Designing an antibody Fv against a SmpA/OmlA domain lipoprotein

The target is the lipoprotein SmpA/OmlA domain-containing protein from Cochleicola gelatinilyticus.

Target sequence: MFRMKKIPLIYLLFVFLSSCNTTPEDNALSTIEFDSETWKQFDGDTYPFRETMYENILYNDSIRALSKNEIISLLGQPNRTNEDFLYYLIAEKKLGFWVLHTKTLVFKFNDTQKIEWIKIHE

Starting heavy and light chains, each numbered sequentially: VH: QVQLLESGGKLVKPGGSLRLSCAASGFTFSDYHMIWIRQAPGKGLEWISYIDDKGDVKIYADSLMGRFTISRDNAKNSLYLQMNSLRTEDTAVYYCARLDPIYSGGEIIAYVLGHWGQGTLVTVSS VL: DIVMTQSPLSLPVTPGEPASISCRSSQSLVDYDGRNKLEWYLQKPGQSPQLLIYLASNRFSGVPDRFSGSGSGTDFTLKISRVEAEDAGVYYCMQNLIPPITFGGGTKVEIK

Modelled complex:
């Protein structure tokens, strides 16, 4: 049983409903609806909401159109970077201070700093 | 000044029990994870056990076969190792050590054994 | 368990000369954060071990710059550029990637 299961599904549902309520005329993909503040929340140990939010990033064409700097503005500082990659920790399983397993949202950028792909690594 | 002082090591017979203590001073003991490590005479270092800062997570080397129990009393700044069913192969110097976090950019990037006690000798012999 | 293998077992060194100690792990020590969770410790005669190097190549506070660590993955090296008499003792590599924490068998550095 995880504390994340008790994180307000209502809050996540509100974010989804706001995104899904656009029409073709109002559904301009230039409007990104994503709760950046909740995504960025850190309780001193974990990111309590990322596991319920990452699919809103993974399959979002408007987010896929963003540059590297715009991703950092939207999602905050990545947990790790490596040349053309940004890594955002979604969840981890610890034993004491050891990290035994991680779930990570990974952005790969091409030579023009546009998103090449977004994947989950675990 | 960070200090760790082990005590309680002595000669015991096989099958006996012994409790080791590690007295901590010069730092906020309740903020730190702690470890026991032993060294048999003329041999290398062997990790024994880990306890987190709150005493909620305890991890042991499999070789101990459930015979040892780590504990802490944060109000007394003390770490303990209860050793039961002692065997001759448990003869060693026992060290307590503090796990020190290393920070870079506000994030912990390593945990290191930056502070060790002087050790206490346990001899298990008939 | 991750097996840590050191070589040589014994290393007699003339003062002022360099020394090199090898450590190999039975599996990669690269963690999820991309860092090598490999540390080097020195145990001087009659003393408790002391930390020299963490994350394969970073000197701990107060460690002289004649000590350097290098390597990645499974193959690591500790170098002493100019050995001094106070450097005598047993050197251990240690992995802190996964429990159990495991040490190498040690390399005894002797001043001849």
């Amino acid at each position: 049983m995880f504390r994340m299961k008790k994180i307000p599904l209502i809050y996540l549902l509100f974010v989804f409903l706001s995104s899904c309520n656009t029409t073709p005329e109002d559904n301009a993909l230039s409007t990104i609806e994503f709760d950046s503040e909740t995504w960025k929340q850190f309780d001193g140990d974990t990111y309590p909401f990322r596991e319920t939010m990452y699919e809103n990033i993974l399959y979002n064409d408007s987010i896929r159109a963003l540059s590297k700097n715009e991703i950092i503005s939207l999602l905050g500082q990545p947990n790790r970077t490596n040349e053309d990659f940004l890594y955002y920790l979604i969840a981890e399983k610890k034993l004491g201070f050891w990290v035994l397993h991680t779930k990570t949202l990974v952005f790969k950028f091409n030579d023009t700093q546009k998103i090449e792909w977004i994947k989950i690594h675990e | 000044q960070v200090q760790l002082l082990e005590s309680g090591g002595k000669l015991v017979k096989p099958g006996g029990s012994l409790r080791l203590s590690c007295a901590a001073s010069g730092f906020t003991f309740s903020d730190y994870h702690m470890i026991w490590i032993r060294q048999a005479p003329g041999k290398g270092l062997e990790w024994i056990s880990y306890i987190d800062d709150k005493g909620d997570v305890k991890i042991y080397a499999d070789s101990l076969m459930g015979r040892f129990t780590i504990s802490r009393d944060n109000a007394k700044n003390s770490l303990y190792l209860q050793m039961n069913s002692l065997r001759t192969e448990d003869t060693a110097v026992y060290y307590c050590a503090r796990l020190d976090p290393i920070y870079s950019g506000g994030e912990i990037i390593a945990y290191v054994l930056g502070h060790w006690g002087q050790g206490t000798l346990v001899t298990v012999s008939s | 368990d991750i097996v840590m293998t050191q070589s040589p077992l014994s290393l007699p060194v003339t003062p002022g000369e360099p020394a090199s100690i090898s450590c190999r792990s039975s599996q990669s020590l690269v963690d999820y954060d991309g860092r090598n969770k490999l540390e080097w410790y020195l145990q001087k005669p009659g003393q408790s071990p002391q930390l020299l190097i963490y994350l394969a190549s970073n000197r701990f506070s107060g460690v002289p710059d004649r000590f350097s660590g290098s390597g990645s993955g499974t193959d690591f090296t500790l170098k002493i550029s100019r050995v001094e008499a106070e450097d005598a003792g047993v050197y251990y590599c240690m992995q802190n990637l996964i429990p159990p924490i495991t040490f190498g068998g040690g390399t005894k550095v002797e001043i001849k």

All structures and changes in binding described here come from computation, not from measurement.

Step 1. Would you expect heavy Y50L+V57T+L99W with light I98V to help this binder engage the target?

Result: No, predicted engagement seems unaffected, and the starting design remains the current lead. The binder shifts on the target. Heavy Y50, in CDR-H2, lay against target G96, F97 and W98, whereas L50 meets L95 and W98. In CDR-H3, heavy L99 touched target F97, but the bulkier W99 rests on L95, G96 and W98. Heavy T57 adds a hydrogen bond to target K93, while light Y32 loses target V99 and T102. Gains and losses may simply cancel.

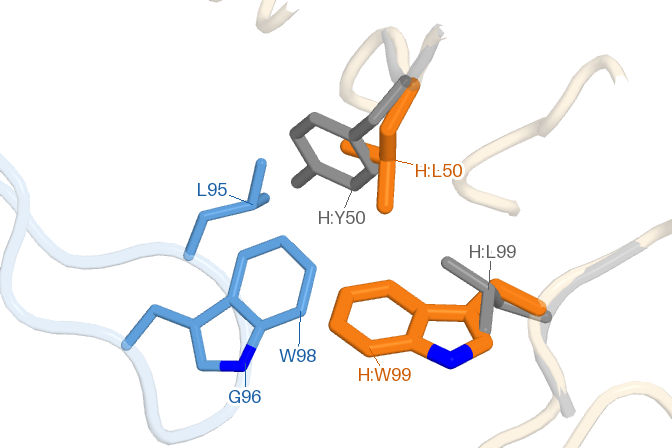
Heavy Y50L+L99W near target L95, G96 and W98, with the old binder overlaid on the new pose; in close-ups, old side chains are gray, new ones orange and target residues blue. Each close-up shows one of several predicted models, with close polar atoms joined by dashes; the discussion ignores those that don't recur across predictions.

Step 2. Is the variant with heavy E107D and light D31N+L97M+I101V predicted to bind less well than the current lead?

Result: No, comparable binding is predicted, and the lead is unchanged. Neither acid at heavy 107 holds a steady contact. Light 31 still only grazes target V99, and light 97 only grazes W98. Light V101, in CDR-L3, packs against target W98 as isoleucine did. These mild replacements leave the interface much as it was.

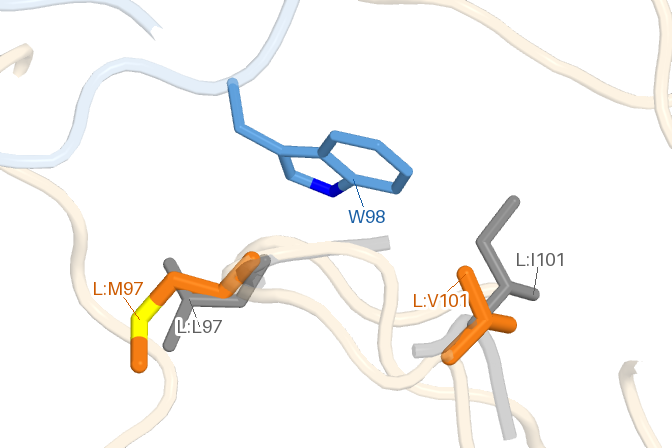
Light I101V+L97M beside target W98.

Step 3. Does heavy Y50F with light Y32E+N96T+I98H improve complementarity at the interface?

Result: No, predicted binding worsens greatly, and the variant is dropped. It has no reliable pose, so only the old contacts can guide us. Light Y32, in CDR-L1, lay along target V99, L100, H101 and T102 and hydrogen-bonded to the L100 backbone. Light N96, in CDR-L3, touched target F97 and hydrogen-bonded to W98. A charged glutamate is a poor substitute for an aromatic ring, but the blame cannot be assigned to one replacement.

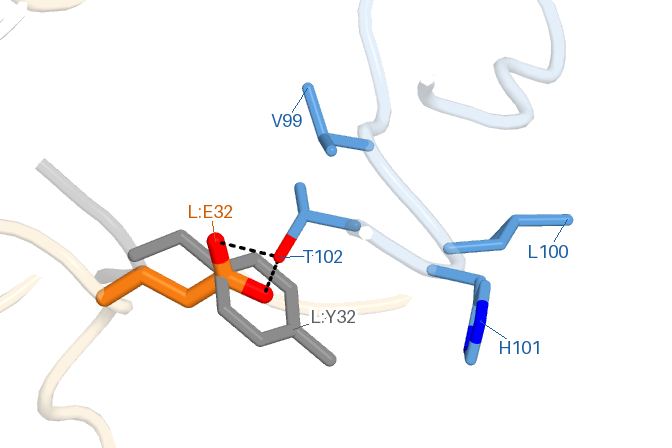
Light Y32E beside target V99, L100, H101 and T102.

Step 4. How does heavy Y111L with light Y32E change predicted affinity for the target?

Result: It probably lowers it, according to the prediction, so the lead stays. The binder adopts a different pose. Heavy Y111, in CDR-H3, packed against target F97, while L111 meets W98 and L100. Light E32 keeps none of the tyrosine's contacts. Glutamate is costly to remove from water, which may explain why it does not settle on this largely nonpolar stretch, though the heavy replacement could also contribute.

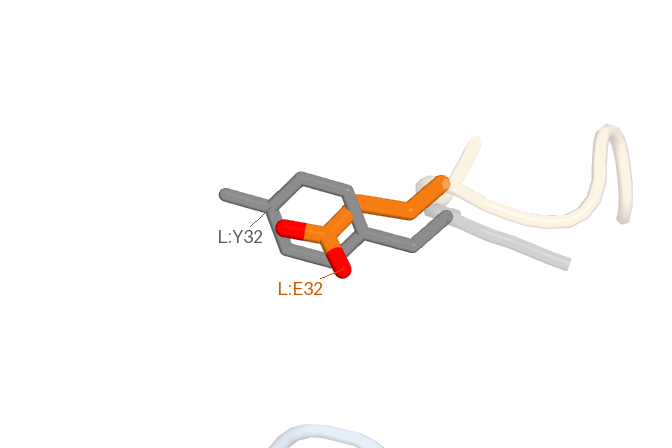
Light Y32E, with the old binder overlaid on the new pose and no target residue near enough to draw.

Step 5. Does heavy Y50P with light D31G+Y32W+N96L improve modelled binding to the target?

Result: No, predicted binding is much worse, and the variant is set aside. No dependable pose emerges. Proline removes the heavy Y50 ring from target G96, F97 and W98 and may distort its own strand. Light L96 cannot form a side-chain hydrogen bond, and light W32 must fit a larger ring along target V99 to T102. Any of these could be responsible.

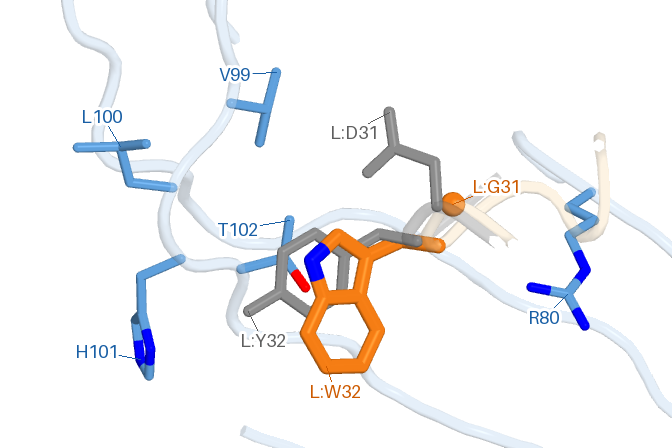
Light Y32W+D31G overlaid on the earlier pose, near target R80 and V99 to T102.

Step 6. Weaker or stronger, as computed: the binder with heavy V57L and light D33N?

Result: Neither, by prediction, and the lead stands. Heavy V57, in CDR-H2, only brushed target L95 and G96, and the longer leucine now packs against L95. Light D33 was barely in contact with target R80, whereas N33 hydrogen-bonds to it through its own backbone. These additions at the rim apparently count for little.

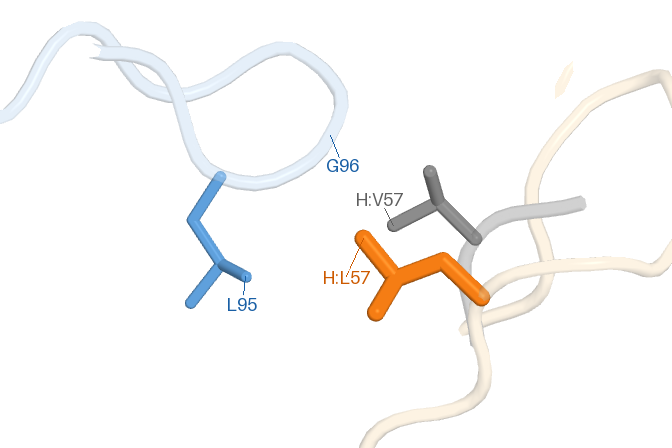
Heavy V57L beside target L95 and G96.

Step 7. Would you expect heavy Y111H with light D33S+G34T+L97M to help this binder engage the target?

Result: No, computed engagement is about the same, so nothing is carried forward. Heavy H111 keeps a flat ring against target F97. Light 33 and 34 remain at the fringe of target R80, and light 97 at the fringe of W98. Elsewhere, heavy V57 gains target G96, and light N96 loses its hydrogen bond to W98. Neither that bond nor tyrosine at heavy 111 appears indispensable.

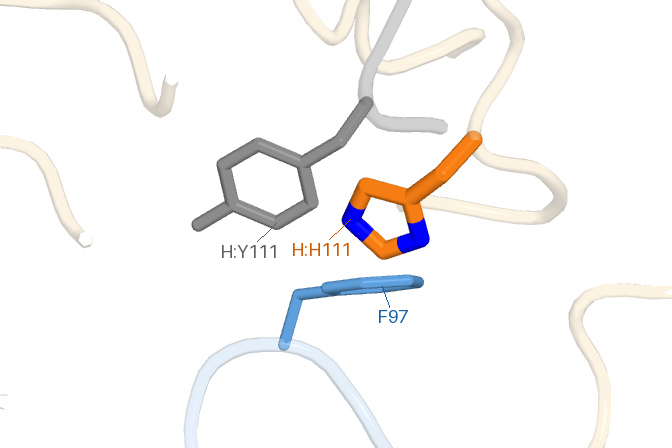
Heavy Y111H beside target F97.

Step 8. Is the variant with heavy E107Y and light Y32M+P99Y+I101L expected to bind less well than the current lead?

Result: Yes, far weaker binding is predicted, and the lead is kept. The variant cannot be placed with confidence. Light P99 and I101 both packed against target W98, and exchanging a compact, rigid proline for tyrosine could crowd that ring or reshape CDR-L3. Light M32 also gives up the tyrosine hydroxyl, and heavy 107 had no steady contact to lose. The separate effects are unknown.

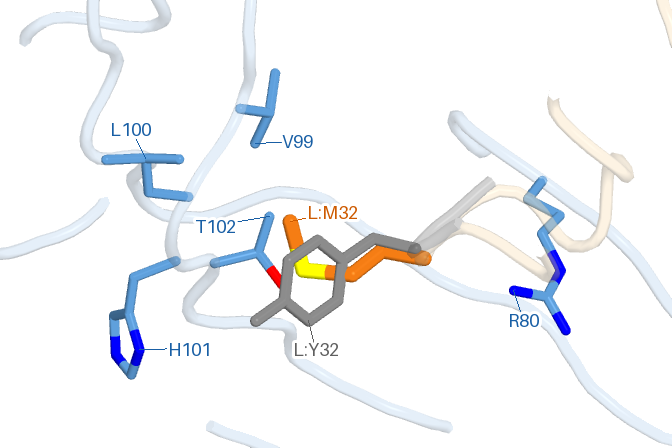
Light Y32M overlaid on the earlier pose, near target R80 and V99 to T102.

Step 9. Does heavy V57G with light N96V improve complementarity at the interface?

Result: No, modelled binding falls sharply, and the variant, which has no trustworthy pose, is discarded. Heavy V57 hardly touched the target, so suspicion falls on light 96, next to target F97 and W98. Valine branches close to the backbone and may fit awkwardly there. However, glycine could also loosen CDR-H2.

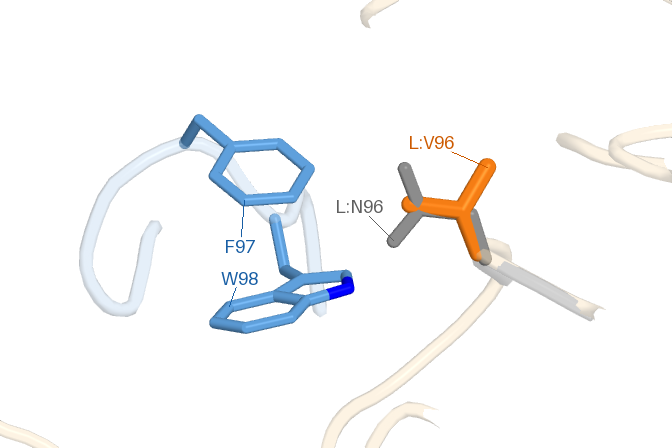
Light N96V overlaid on the earlier pose, near target F97 and W98.

Step 10. How does heavy I59D with light D31T+L97H+P99N change computed affinity for the target?

Result: Predicted affinity drops a long way, and the lead does not change. No convincing pose is found. Heavy I59, in CDR-H2, packed against target L95 and W98, and light P99 against W98. Aspartate and asparagine put polar groups where those greasy side chains had nonpolar partners, a plausible cause of the loss. Light 31 and 97 were only marginal contacts.

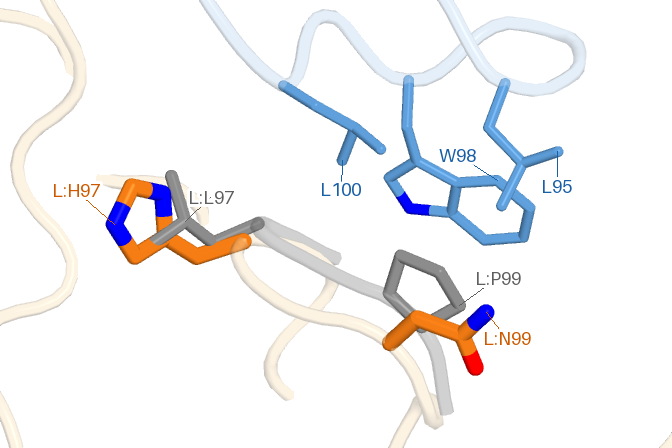
Light P99N+L97H overlaid on the earlier pose, near target L95, W98 and L100.

Step 11. Does heavy Y50E with light G34S+N96D+I101V improve modelled binding to the target?

Result: No, it is predicted to make binding much worse, and it is not kept. Again the pose is uncertain. Heavy E50 and light D96 bring negative charges to positions that faced target F97 and W98, which offer no countercharge. These seem likelier causes than light I101V, which was tolerated in step 2, or the peripheral light G34S.

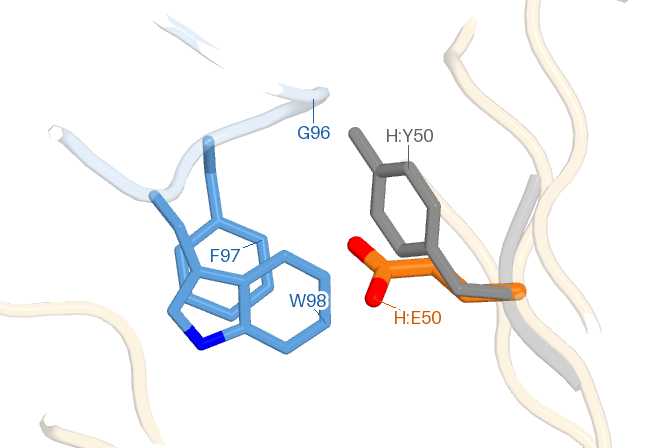
Heavy Y50E overlaid on the earlier pose, near target G96, F97 and W98.

Step 12. Weaker or stronger, as computed: the binder with heavy E107R+Y111R and light Y32M+N96W?

Result: Stronger, by prediction, and this becomes the current lead. Heavy E107 had no steady contact, but R107 reaches from CDR-H3 to pack against target F42 and Y47, hydrogen-bond to the D45 backbone and form a salt bridge with E92. Arginine's long stem and positive tip suit this aromatic, acidic patch, despite the like charge of target K94 nearby.

Heavy R111 still rests on target F97. Light M32 keeps the packing along target V99 to T102 without tyrosine's hydrogen bonds, so methionine here need not explain step 8. Light W96 packs against target F97 and bonds to W98 through its own backbone. Heavy R107 is the most visible gain, but it was not tested alone.

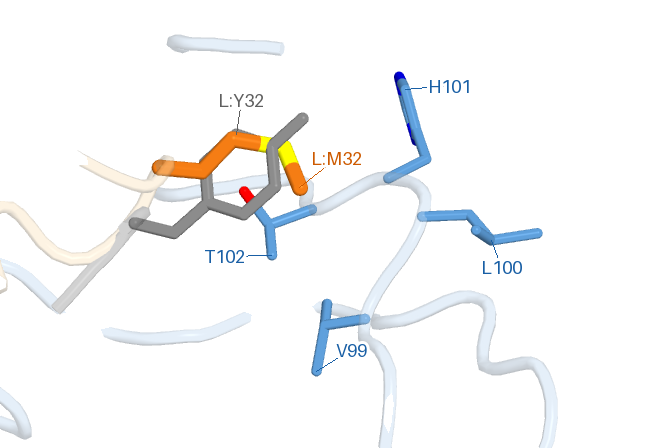
Light Y32M beside target V99, L100, H101 and T102.

Step 13. Would you expect heavy L99I with light D33R+L97S+I101T to help this binder engage the target?

Result: No, it is predicted to hinder engagement severely, so the step 12 design stays. The variant lacks a credible pose. In the lead, the backbone of light D33 hydrogen-bonds to target R80, and an arginine here might repel that residue. Light T101 offers target W98 less nonpolar surface than isoleucine, and heavy I99 changes the shape presented to F97. These effects cannot be separated.

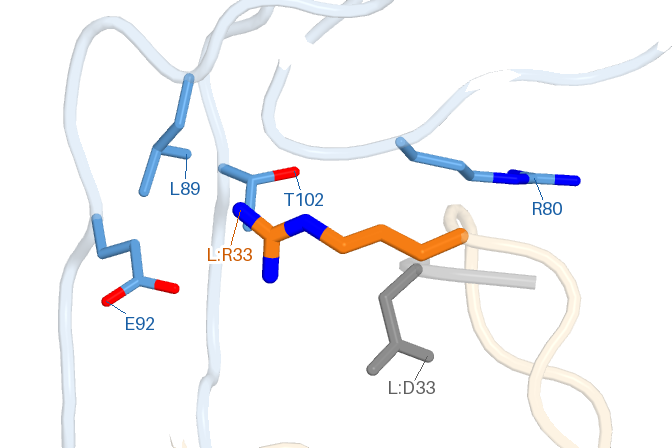
Light D33R overlaid on the earlier pose, near target R80, L89, E92 and T102.

Step 14. Is the variant with heavy R111I and light M32S+G34W+P99L predicted to bind less well than the current lead?

Result: Yes, much weaker binding is predicted, with no well-defined pose, and the lead holds. Serine is probably too short to cover target V99 to T102 as light M32 did, and light W34 adds great bulk near target R80. The heavy R111 contact with target F97 and the light P99 contact with W98 are put at risk too.

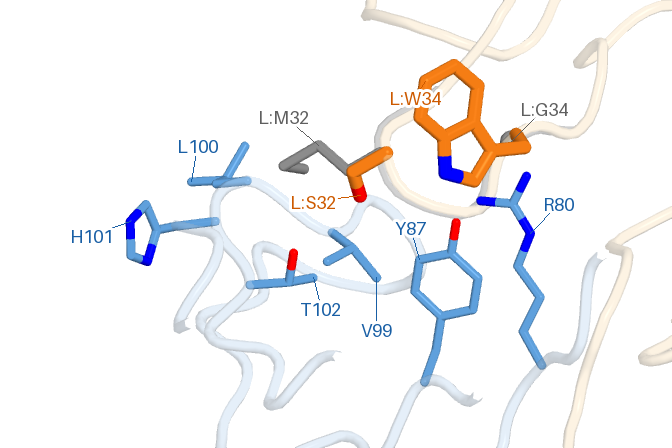
Light M32S+G34W overlaid on the earlier pose, near target R80, Y87 and V99 to T102.

Step 15. Does light V30Y+D31L improve complementarity at the interface?

Result: Yes, predicted binding improves, and both CDR-L1 replacements join the current lead. Light D31 had no steady contact in the step 12 design, whereas L31 packs against target V99, a natural nonpolar partner. Light 30 makes no lasting contact before or after, so any role for it is unexplained. Elsewhere, heavy I35 gains target F97, heavy W47 gains W98, and heavy R107 adds a salt bridge with D45. Heavy V57 loses target L95 and G96, and light M32 loses V99. The benefit may come partly from this resettling.

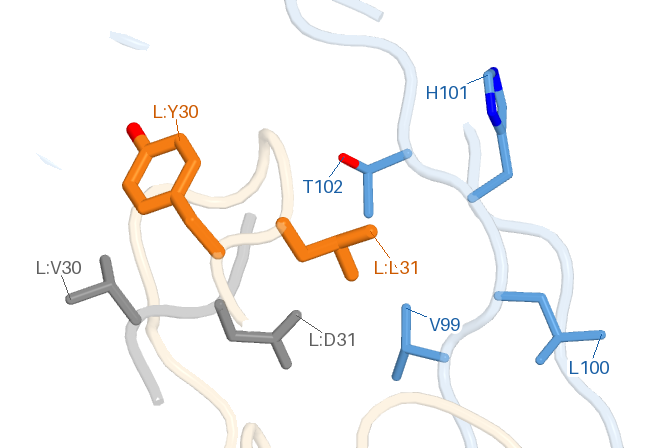
Light D31L+V30Y near target V99, L100, H101 and T102.

Step 16. How does light G34D+W96E change predicted affinity for the target?

Result: It probably lowers it, as modelled, and the step 15 design is retained. Light D34 forms a salt bridge with target R80, which glycine hardly touched. Light E96 keeps the contact with target F97 and the backbone bond to W98, but puts a charge where a large ring lay. Heavy I35 loses target F97, heavy R107 its salt bridge with D45, and light D33 a backbone bond to T102. A new salt bridge does not guarantee a net gain.

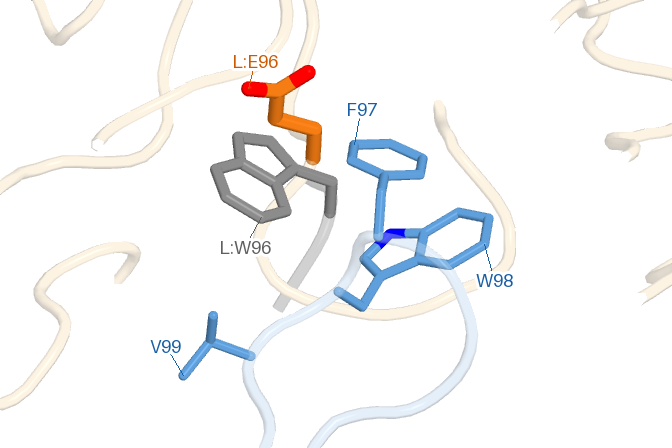
Light W96E beside target F97, W98 and V99.

The best design overall comes from step 15 and carries heavy E107R+Y111R and light V30Y+D31L+Y32M+N96W. It is predicted to bind far better than the start, with moderate confidence in the modelled interface.

Final sequences: VH: QVQLLESGGKLVKPGGSLRLSCAASGFTFSDYHMIWIRQAPGKGLEWISYIDDKGDVKIYADSLMGRFTISRDNAKNSLYLQMNSLRTEDTAVYYCARLDPIYSGGRIIARVLGHWGQGTLVTVSS VL: DIVMTQSPLSLPVTPGEPASISCRSSQSLYLMDGRNKLEWYLQKPGQSPQLLIYLASNRFSGVPDRFSGSGSGTDFTLKISRVEAEDAGVYYCMQWLIPPITFGGGTKVEIK

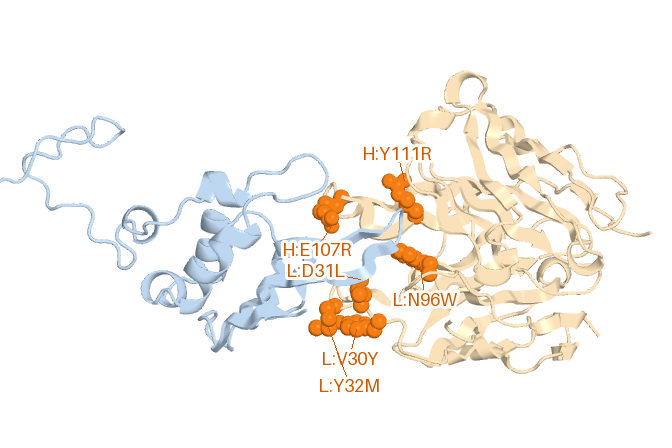
The whole final complex, with the target pale blue, the binder pale orange and the side chains that differ from the start as orange spheres.

The predictions favor a binder that encloses target F97 and W98 in mostly nonpolar side chains. Heavy I35, W47, Y50, I59 and L99 and light W96, P99 and I101 do this, joined by heavy R111, where tyrosine and histidine also served. On one flank, they favor a long, positive side chain at heavy 107 for target F42, Y47, D45 and E92. On the other, they favor leucine at light 31 against target V99 and a sizeable uncharged residue at light 32, whose methionine ends up against target H121 and E122. The backbone of light 33 bonds to target R80 and T102.

The predictions disfavor variants with acids at heavy 50 or 59 or light 32 or 96, and every variant that replaced light P99 fared much worse. Because replacements always came in groups, these preferences are inferences about combinations and remain unproven for single residues.